Changing a nanobody against endoribonuclease YbeY

The surface that the nanobody covered on YbeY, an endoribonuclease from Chloroflexota, was made largely of loops and the ends of neighboring helices. It combined leucines and a tyrosine with exposed backbone and several charged side chains. Nothing here was measured: all structures and effects on binding were predicted by computation.

Target sequence: MVTHPPSRLTLEHPPNTPSPPQEEGIMVTLQVKRNIRLLVEKSKLLQAAQLTLDMAELAQKAELGIVIGNDEFIRSLNKKYRQVDAPTDVLSFTAGEVDPDTSDLYLGDVVISLPRAQEQANTGGHLLVEELQLLVVHGSLHLLGYDHVEASEKNKMQAAQDKILGELGVRAIGKL

Starting nanobody sequence: EVQLVESGGGLVQAGGSLRLSCVASGITIGNFPMAWYRQPPGNERDWVATIVRSATAYADSVKGRFTVSRDNAKNTLYLQMNSLEPEDTATYYCWDYFDKIWGQGTLVTVSS

The two are predicted to dock like this:
Amino acid sequence: MVTHPPSRLTLEHPPNTPSPPQEEGIMVTLQVKRNIRLLVEKSKLLQAAQLTLDMAELAQKAELGIVIGNDEFIRSLNKKYRQVDAPTDVLSFTAGEVDPDTSDLYLGDVVISLPRAQEQANTGGHLLVEELQLLVVHGSLHLLGYDHVEASEKNKMQAAQDKILGELGVRAIGKL
Amino acid sequence: EVQLVESGGGLVQAGGSLRLSCVASGITIGNFPMAWYRQPPGNERDWVATIVRSATAYADSVKGRFTVSRDNAKNTLYLQMNSLEPEDTATYYCWDYFDKIWGQGTLVTVSS
């Protein structure tokens, strides 16, 4: 799930349009790939990531990106960076070596497959927006250094995930 | 029972280098966010550097001179300080963002 790509995963983006000024302490971006129709409130995904960052209480403002794509997009990334030629629901791309001349703390990107999220929401009997918030929280915790390979790390990550989802008003889903 | 213990401070001439260590006990620091702060004499603690997994950030006053890193096998956070100047004189503390604990500090004195 987590990998170490080049310093910053720079995805091709639409023509530059100035964004409204962000509130202090909010450094989360959301990119929806061109052929994706996202019918949920985007602010809820931004809120999920921001709340996860707020929990860490970092001294400087941290950045992360959320990217919503299809199975083909995430499969290509999974193949390129993890050597797995298959789609997955979420990938977290941690920042690699950072330019020493910058003070920005860029954590990385959380890349989500919308079709996988929809299928998982359907199977789990909950809303798509709840599943997307779960995947954003999960991916953001990975960017913050949480992991669930070892039992003690799994418990810490599960506790953080449950707390954040509770503050979002999302029922306890996403058992690790 | 969680403790962070800094070491490696001392007296150094301007232009010199020091490497500080912060050894954790009672926890595994892993990839969790950790930071270095410093408190100059008579002043508040100032942020110096942060590490989250492999991502790092530095205060403007230390960029290009200081490097934060960690060695998970030794459960230790490091701060490599190069090209030291008198204004770097301070007590240096490590900070564990997850458990919200400070180390006890190590004094660095840079003489001109």

Positions were numbered sequentially along each chain, without an antibody numbering scheme. In the starting model, the binder's CDR1 lay against the target's L58, G145 and Y146. CDR2 reached the target's Q60, T94, L105, L107 and L144, while CDR3 met its E57 to A59 stretch, Y146 and K156. Each candidate was made from the running best, initially the starting design, and compared with it.

1. Changing N to Q at position 31, F to R at position 32 and P to W at position 33 was predicted to hurt binding. These CDR1 residues had rested on the target, N31 on G145, F32 on G145 and Y146, and P33 on L58. The candidate could not be placed reliably, so the contacts offered no explanation. The starting design was kept.

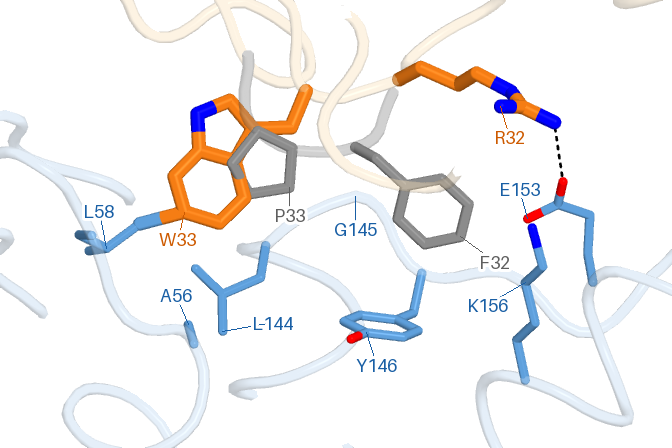
The binder's P33W and F32R changes near the target's L58, G145 and Y146, with old side chains gray, new ones orange and target residues blue. Here and below, any dashes link polar atoms that lie close in one sampled model; the description keeps to bonds found in a majority of the models.

2. The next candidate changed N to L at position 31 and P to L at position 33, and the computed verdict was destabilizing for binding. The binder's L33 kept proline's contact with the target's L58, but L31 only grazed the target's G145. The binder's F32 traded the target's Y146 for E153, and its Y97 lost both contact with the target's E57 and a hydrogen bond to the A59 backbone. Those indirect losses may explain the result, and the pair was dropped.

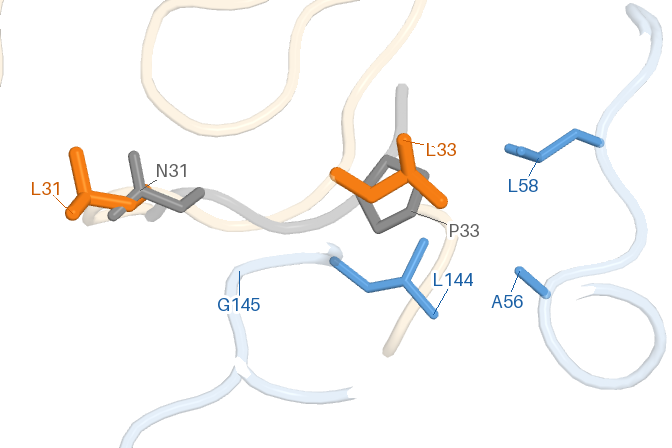
The binder's P33L and N31L changes beside the target's L58, L144 and G145.

3. F to R at position 32, P to L at position 33 and A to G at position 55 were expected to lower affinity greatly. The arginine replaced a ring that had lain on the target's G145 and Y146, while the CDR2 alanine had only brushed the target's A95, L105 and Y106. No dependable binding arrangement emerged. R32 was shared with the first candidate, making it a suspect, though it was never tested alone.

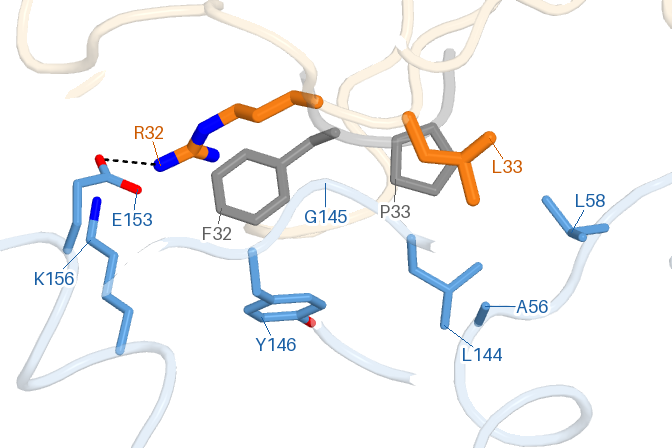
The binder's F32R and P33L changes near the target's L58, G145 and Y146.

4. F to Y at position 32 and Y to R at position 97 likely made a much looser binder. The binder's Y97, in CDR3, had touched the target's E57 and L58 and hydrogen-bonded to the backbone of A59. Arginine might seem a natural partner for that glutamate, but the model settled on no trustworthy complex, and the two changes could not be judged separately.

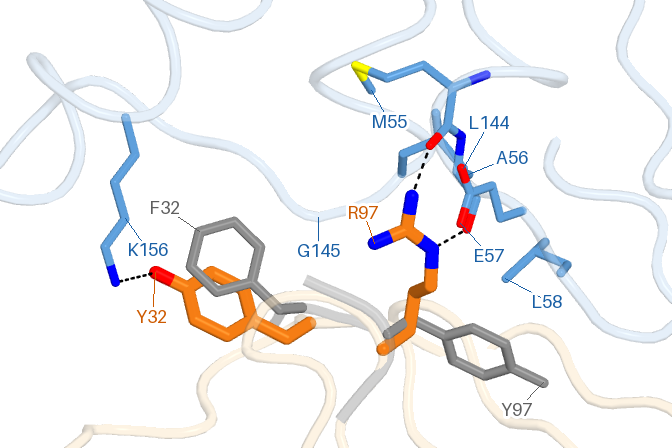
The binder's Y97R and F32Y changes with the target's E57, L58 and G145.

5. Changing T to Y at position 50 and R to H at position 53 hurt predicted binding badly. The binder's T50 had hydrogen-bonded to the target's Q60, and its R53 had lain along the target's T94 and G145 while bonding to the H142 backbone. A bulky tyrosine and a shorter histidine may have been unable to reproduce these CDR2 contacts, but the candidate's placement was too uncertain to tell. The starting design remained the running best.

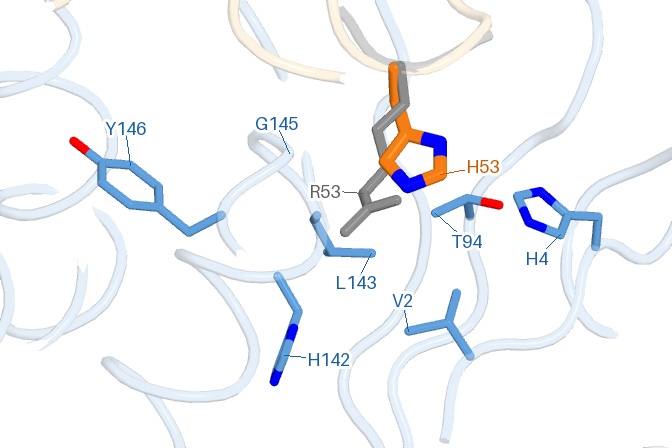
The binder's R53H change near the target's T94, H142 and G145.

6. This candidate changed F to H at position 32, P to L at position 33 and F to V at position 98, and the computed verdict was strongly stabilizing. The binder's H32 left the target's G145 and Y146 to hydrogen-bond with E153. Its L33 touched both L58 and L144 of the target and formed a backbone-to-backbone hydrogen bond with L144; leucine has a backbone NH to donate, which proline lacks. The smaller V98 kept the target's Y146 but let go of K156. Elsewhere, the binder's S54 gained a hydrogen bond to the target's E12, while a few nonpolar contacts lapsed. Because L33 had also appeared in two poorer candidates, the gain probably depended on the combination. All three changes were carried forward.

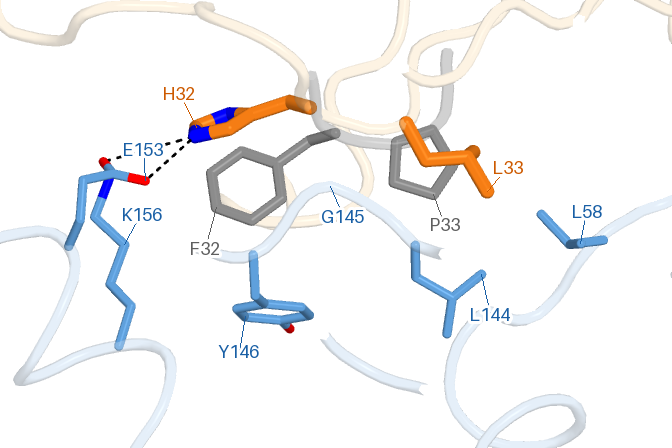
The binder's F32H and P33L changes among the target's L58, L144, Y146 and E153.

7. A to K at position 57 and Y to K at position 97 were expected to lower affinity sharply. The binder's A57 and Y97 had rested against the target's L105 and L58, respectively, and with the lysines no credible complex was found. Placing charges against leucines could have been costly, and this was the second poor candidate with a positive charge at position 97.

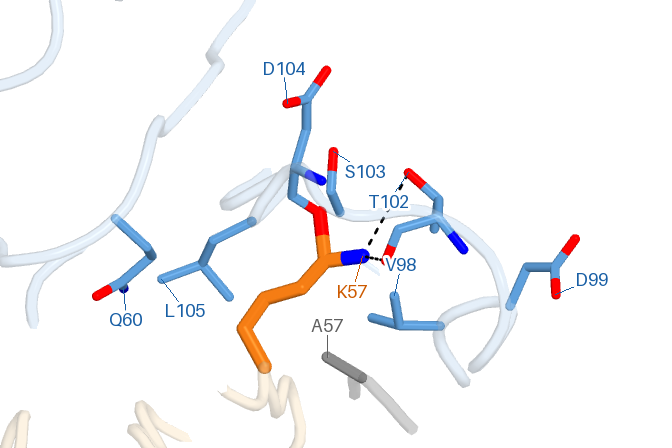
The binder's A57K change near the target's T102, S103, D104 and L105.

8. H to E at position 32 and S to R at position 54 likely made the binder far looser than the running best. The binder's H32 had hydrogen-bonded to the target's E153, and its S54 to the target's E12 and A95 backbone. Neither replacement held a lasting contact, the nanobody shifted, and the backbone bond from its L33 to the target's L144 disappeared. Repulsion between the new glutamate and the target's E153 was a plausible contributor.

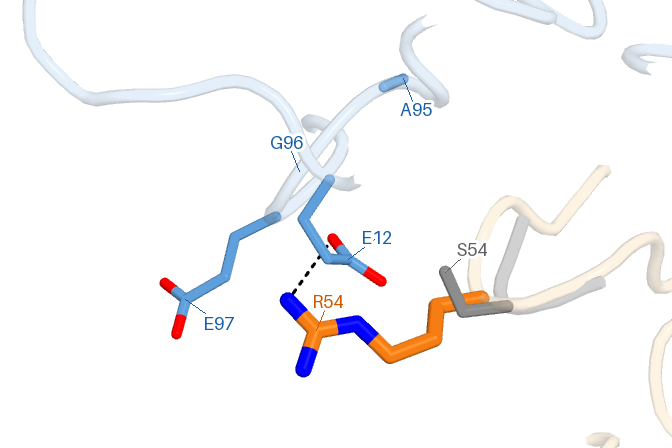
The binder's S54R change near the target's E12, A95 and G96.

9. Changing A to K at position 57 and D to W at position 99 was predicted to hurt binding. The binder's K57 moved off the target's L105 to lie against S103 and D104, hydrogen-bonding to the T102 and D104 backbones. Its W99 touched the target's S152 and K156 and bonded to E153, but gave up the aspartate's salt bridge with K156. The bond from the binder's S54 to the target's E12 was also lost. Evidently the new contacts did not compensate, and neither change was kept.

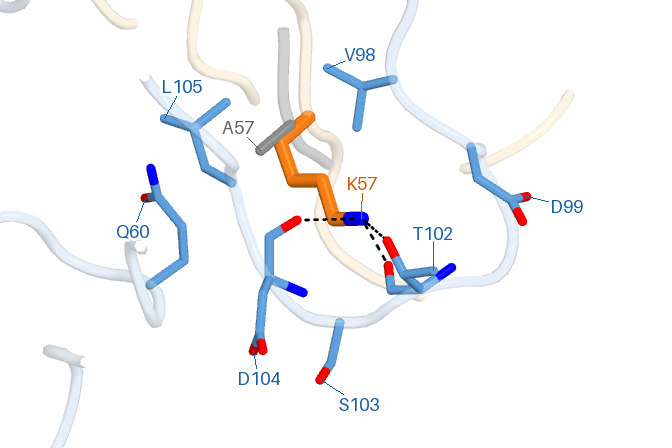
The binder's A57K change beside the target's T102, D104 and L105.

10. The changes were S to Y at position 54 and Y to M at position 97, and the predicted verdict was stabilizing. The binder's Y54 gave up serine's hydrogen bonds and only skimmed the target's T94, A95 and G96. Its M97 exchanged tyrosine's contact with the target's L58 for contacts with A56, L144 and Y146. A flexible, nonpolar side chain suits such a hydrophobic patch, so methionine was the likelier source of the gain, although it was not isolated. Both changes entered the running best.

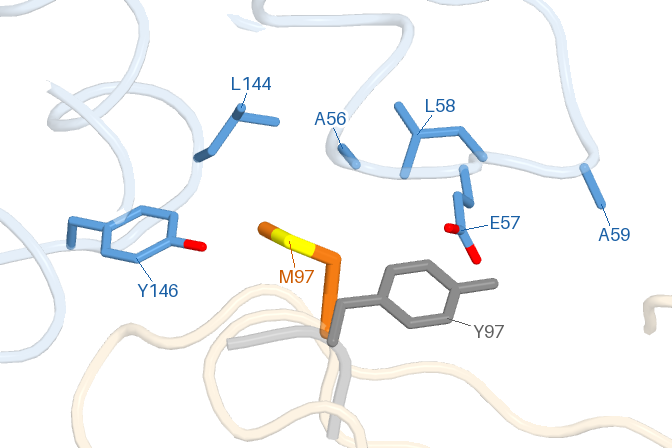
The binder's Y97M change among the target's A56, L58, L144 and Y146.

11. L to R at position 33, V to A at position 52 and Y to P at position 54 were expected to lower affinity severely. The binder's L33 and V52 had both leaned on the target's L144, with L33 also touching L58 and V52 touching L105. The modelled complex became unreliable. Adding charge and removing bulk around these leucines may have disrupted the fit, and proline may have constrained CDR2.

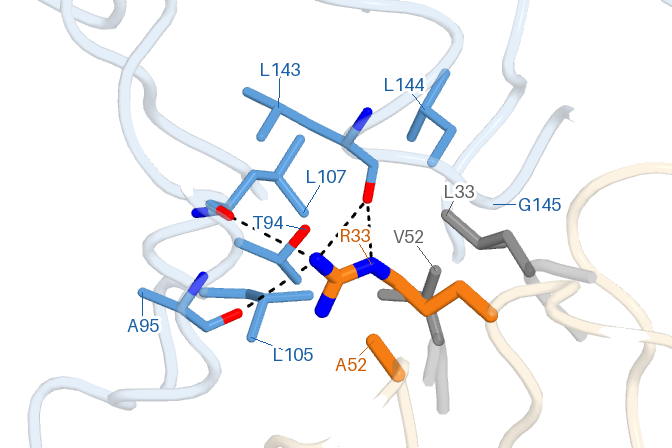
The binder's L33R and V52A changes near the target's L105, L107 and L144.

12. V to L at position 52, Y to S at position 54 and M to I at position 97 likely gave a much looser binder. The binder's L52 lost valine's close fit against the target's L105 and L144, making only glancing contact with L107 and L143 to G145. Its S54 found no stable partner, and the branched I97 kept the target's A56 but missed L144 and Y146. With both hydrophobic replacements making poorer contact, shape appeared to matter as well as nonpolar character.

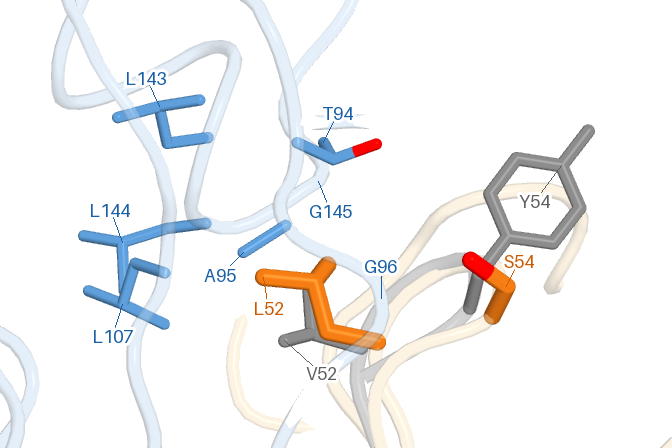
The binder's V52L and Y54S changes near the target's T94, A95, L107 and L144.

13. Changing R to N at position 53, M to Y at position 97 and V to R at position 98 hurt predicted binding. The binder's N53 kept contact with the target's T94 and added hydrogen bonds to the H142 and L143 backbones. Its R98 stayed on the target's Y146, bonded to the G145 backbone and formed a salt bridge with E153. However, the binder's Y97 left methionine's patch for the target's L58, and its L33 lost both its contact and its backbone bond with the target's L144. Those losses seemed to outweigh the polar gains.

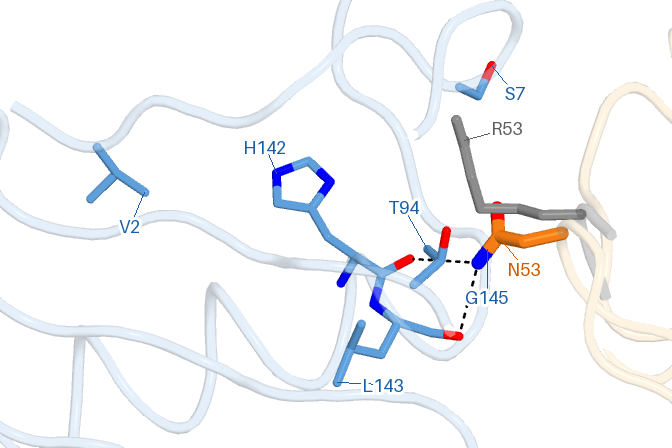
The binder's R53N change beside the target's T94, H142 and L143.

14. This candidate changed A to G at position 55 and M to Y at position 97, and the computed verdict was strongly destabilizing. The binder's G55 lost alanine's faint contact with the target's L105 and Y106. Tyrosine again touched the target's L58 instead of A56, L144 and Y146, and the binder's V52 came away from L144. This strengthened the case for methionine, though glycine's flexibility could have contributed.

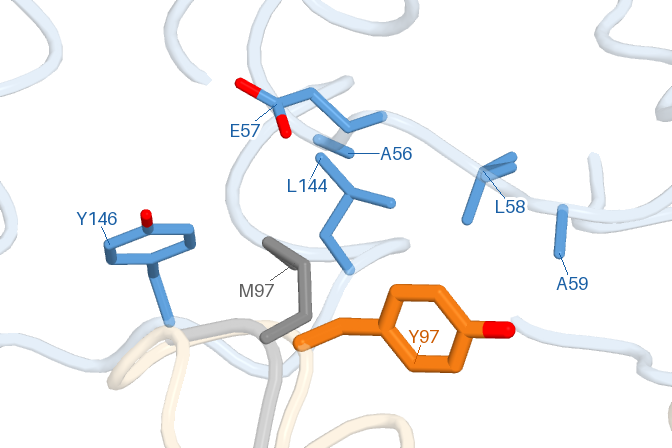
The binder's M97Y change among the target's A56, L58, L144 and Y146.

15. A to S at position 55, Y to R at position 58 and D to L at position 99 were expected to leave affinity about intact. The binder's S55 gained a hydrogen bond to the backbone of the target's Y106. Its R58, replacing a tyrosine that had just brushed the target's S103, formed a salt bridge with D101 and bonded to the P100 and T102 backbones. Its L99 still touched the target's K156 but could not form aspartate's salt bridge. Gains and losses may have cancelled, and the running best stayed.

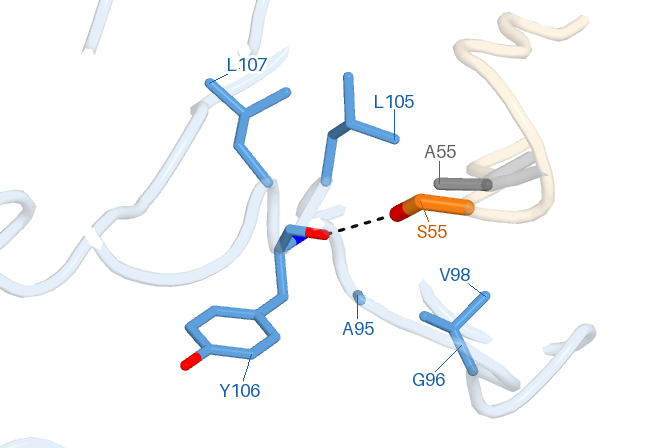
The binder's A55S change near the target's A95, L105 and Y106.

16. Y to G at position 54, T to I at position 56 and A to I at position 57 likely made the binder neither tighter nor looser. The binder's G54 lost tyrosine's light contacts, and its I56, like threonine, only grazed the target's V98. Its I57 extended alanine's contact with the target's L105 to V98, S103 and D104. The ring at position 54 seemed dispensable in this combination, but the changes were not adopted.

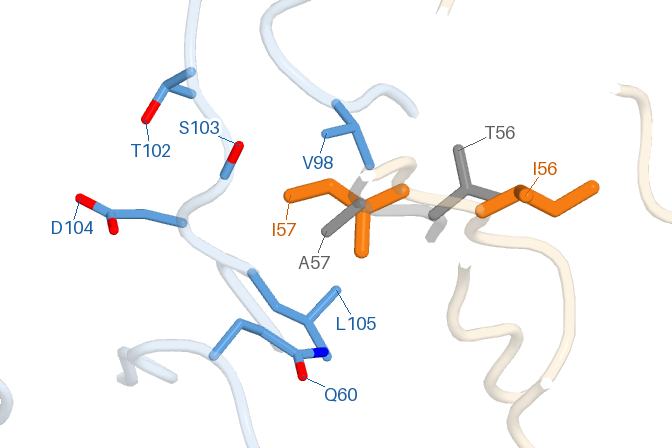
The binder's A57I and T56I changes near the target's V98, S103, D104 and L105.

17. Changing V to I at position 52 and V to R at position 98 was predicted to hurt binding greatly. The binder's V52 had fitted against the target's L105 and L144, and its V98 against Y146. No convincing complex remained. R98 had been accommodated in candidate 13, albeit with weaker predicted binding, whereas every replacement of V52 came with a large decline. That suggested a tight fit at position 52, without proving it.

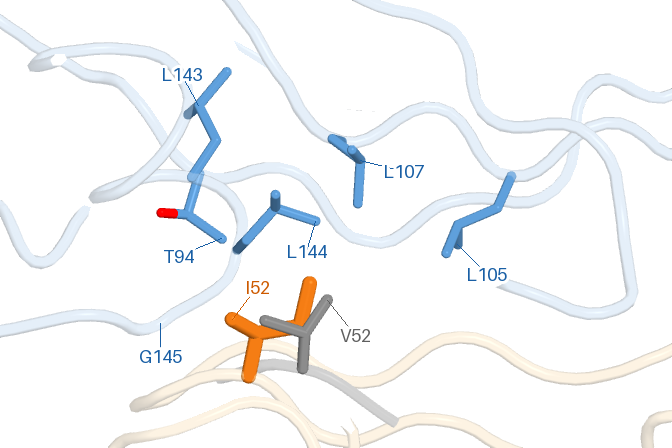
The binder's V52I change near the target's L105, L107 and L144.

The overall best was candidate 10, which had a confidently modelled interface and was predicted to bind far better than the start. It carried F to H at position 32, P to L at position 33, S to Y at position 54, Y to M at position 97 and F to V at position 98.

Final nanobody sequence: EVQLVESGGGLVQAGGSLRLSCVASGITIGNHLMAWYRQPPGNERDWVATIVRYATAYADSVKGRFTVSRDNAKNTLYLQMNSLEPEDTATYYCWDMVDKIWGQGTLVTVSS

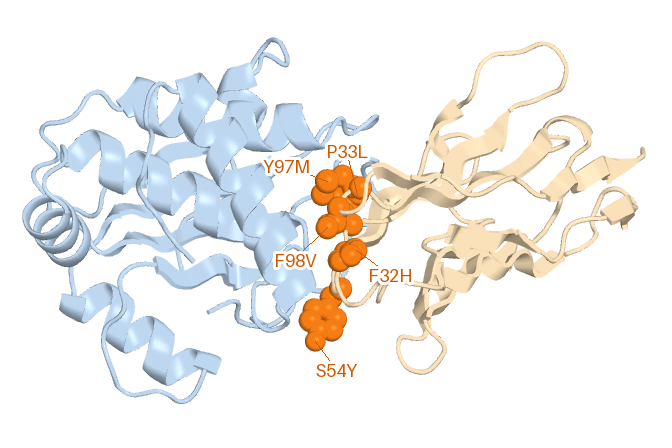
The whole final complex, with the target pale blue, the binder pale orange and side chains that differ from the start as orange spheres.

The predictions favored a closely fitted hydrophobic center around the target's L144. On the binder, that meant leucine at position 33, with its backbone hydrogen bond, valine at 52, and flexible methionine at 97 reaching the target's A56 and Y146, with valine at 98 alongside. Around this center, the favored binder had H32 bonding to the target's E153, T50 to Q60 and D99 to K156, with R53 against T94 and the framework's Y37 and W47 against A59. Binder positions 54 to 58 tolerated some combinations without predicted gain.

The predictions disfavored candidates with a charge at binder positions 32, 33, 97 or 98, a resized side chain at 52, or tyrosine or isoleucine in place of M97, although changes were always tested in groups. Added hydrogen bonds and salt bridges did not appear to make up for lost contact with the target's L144.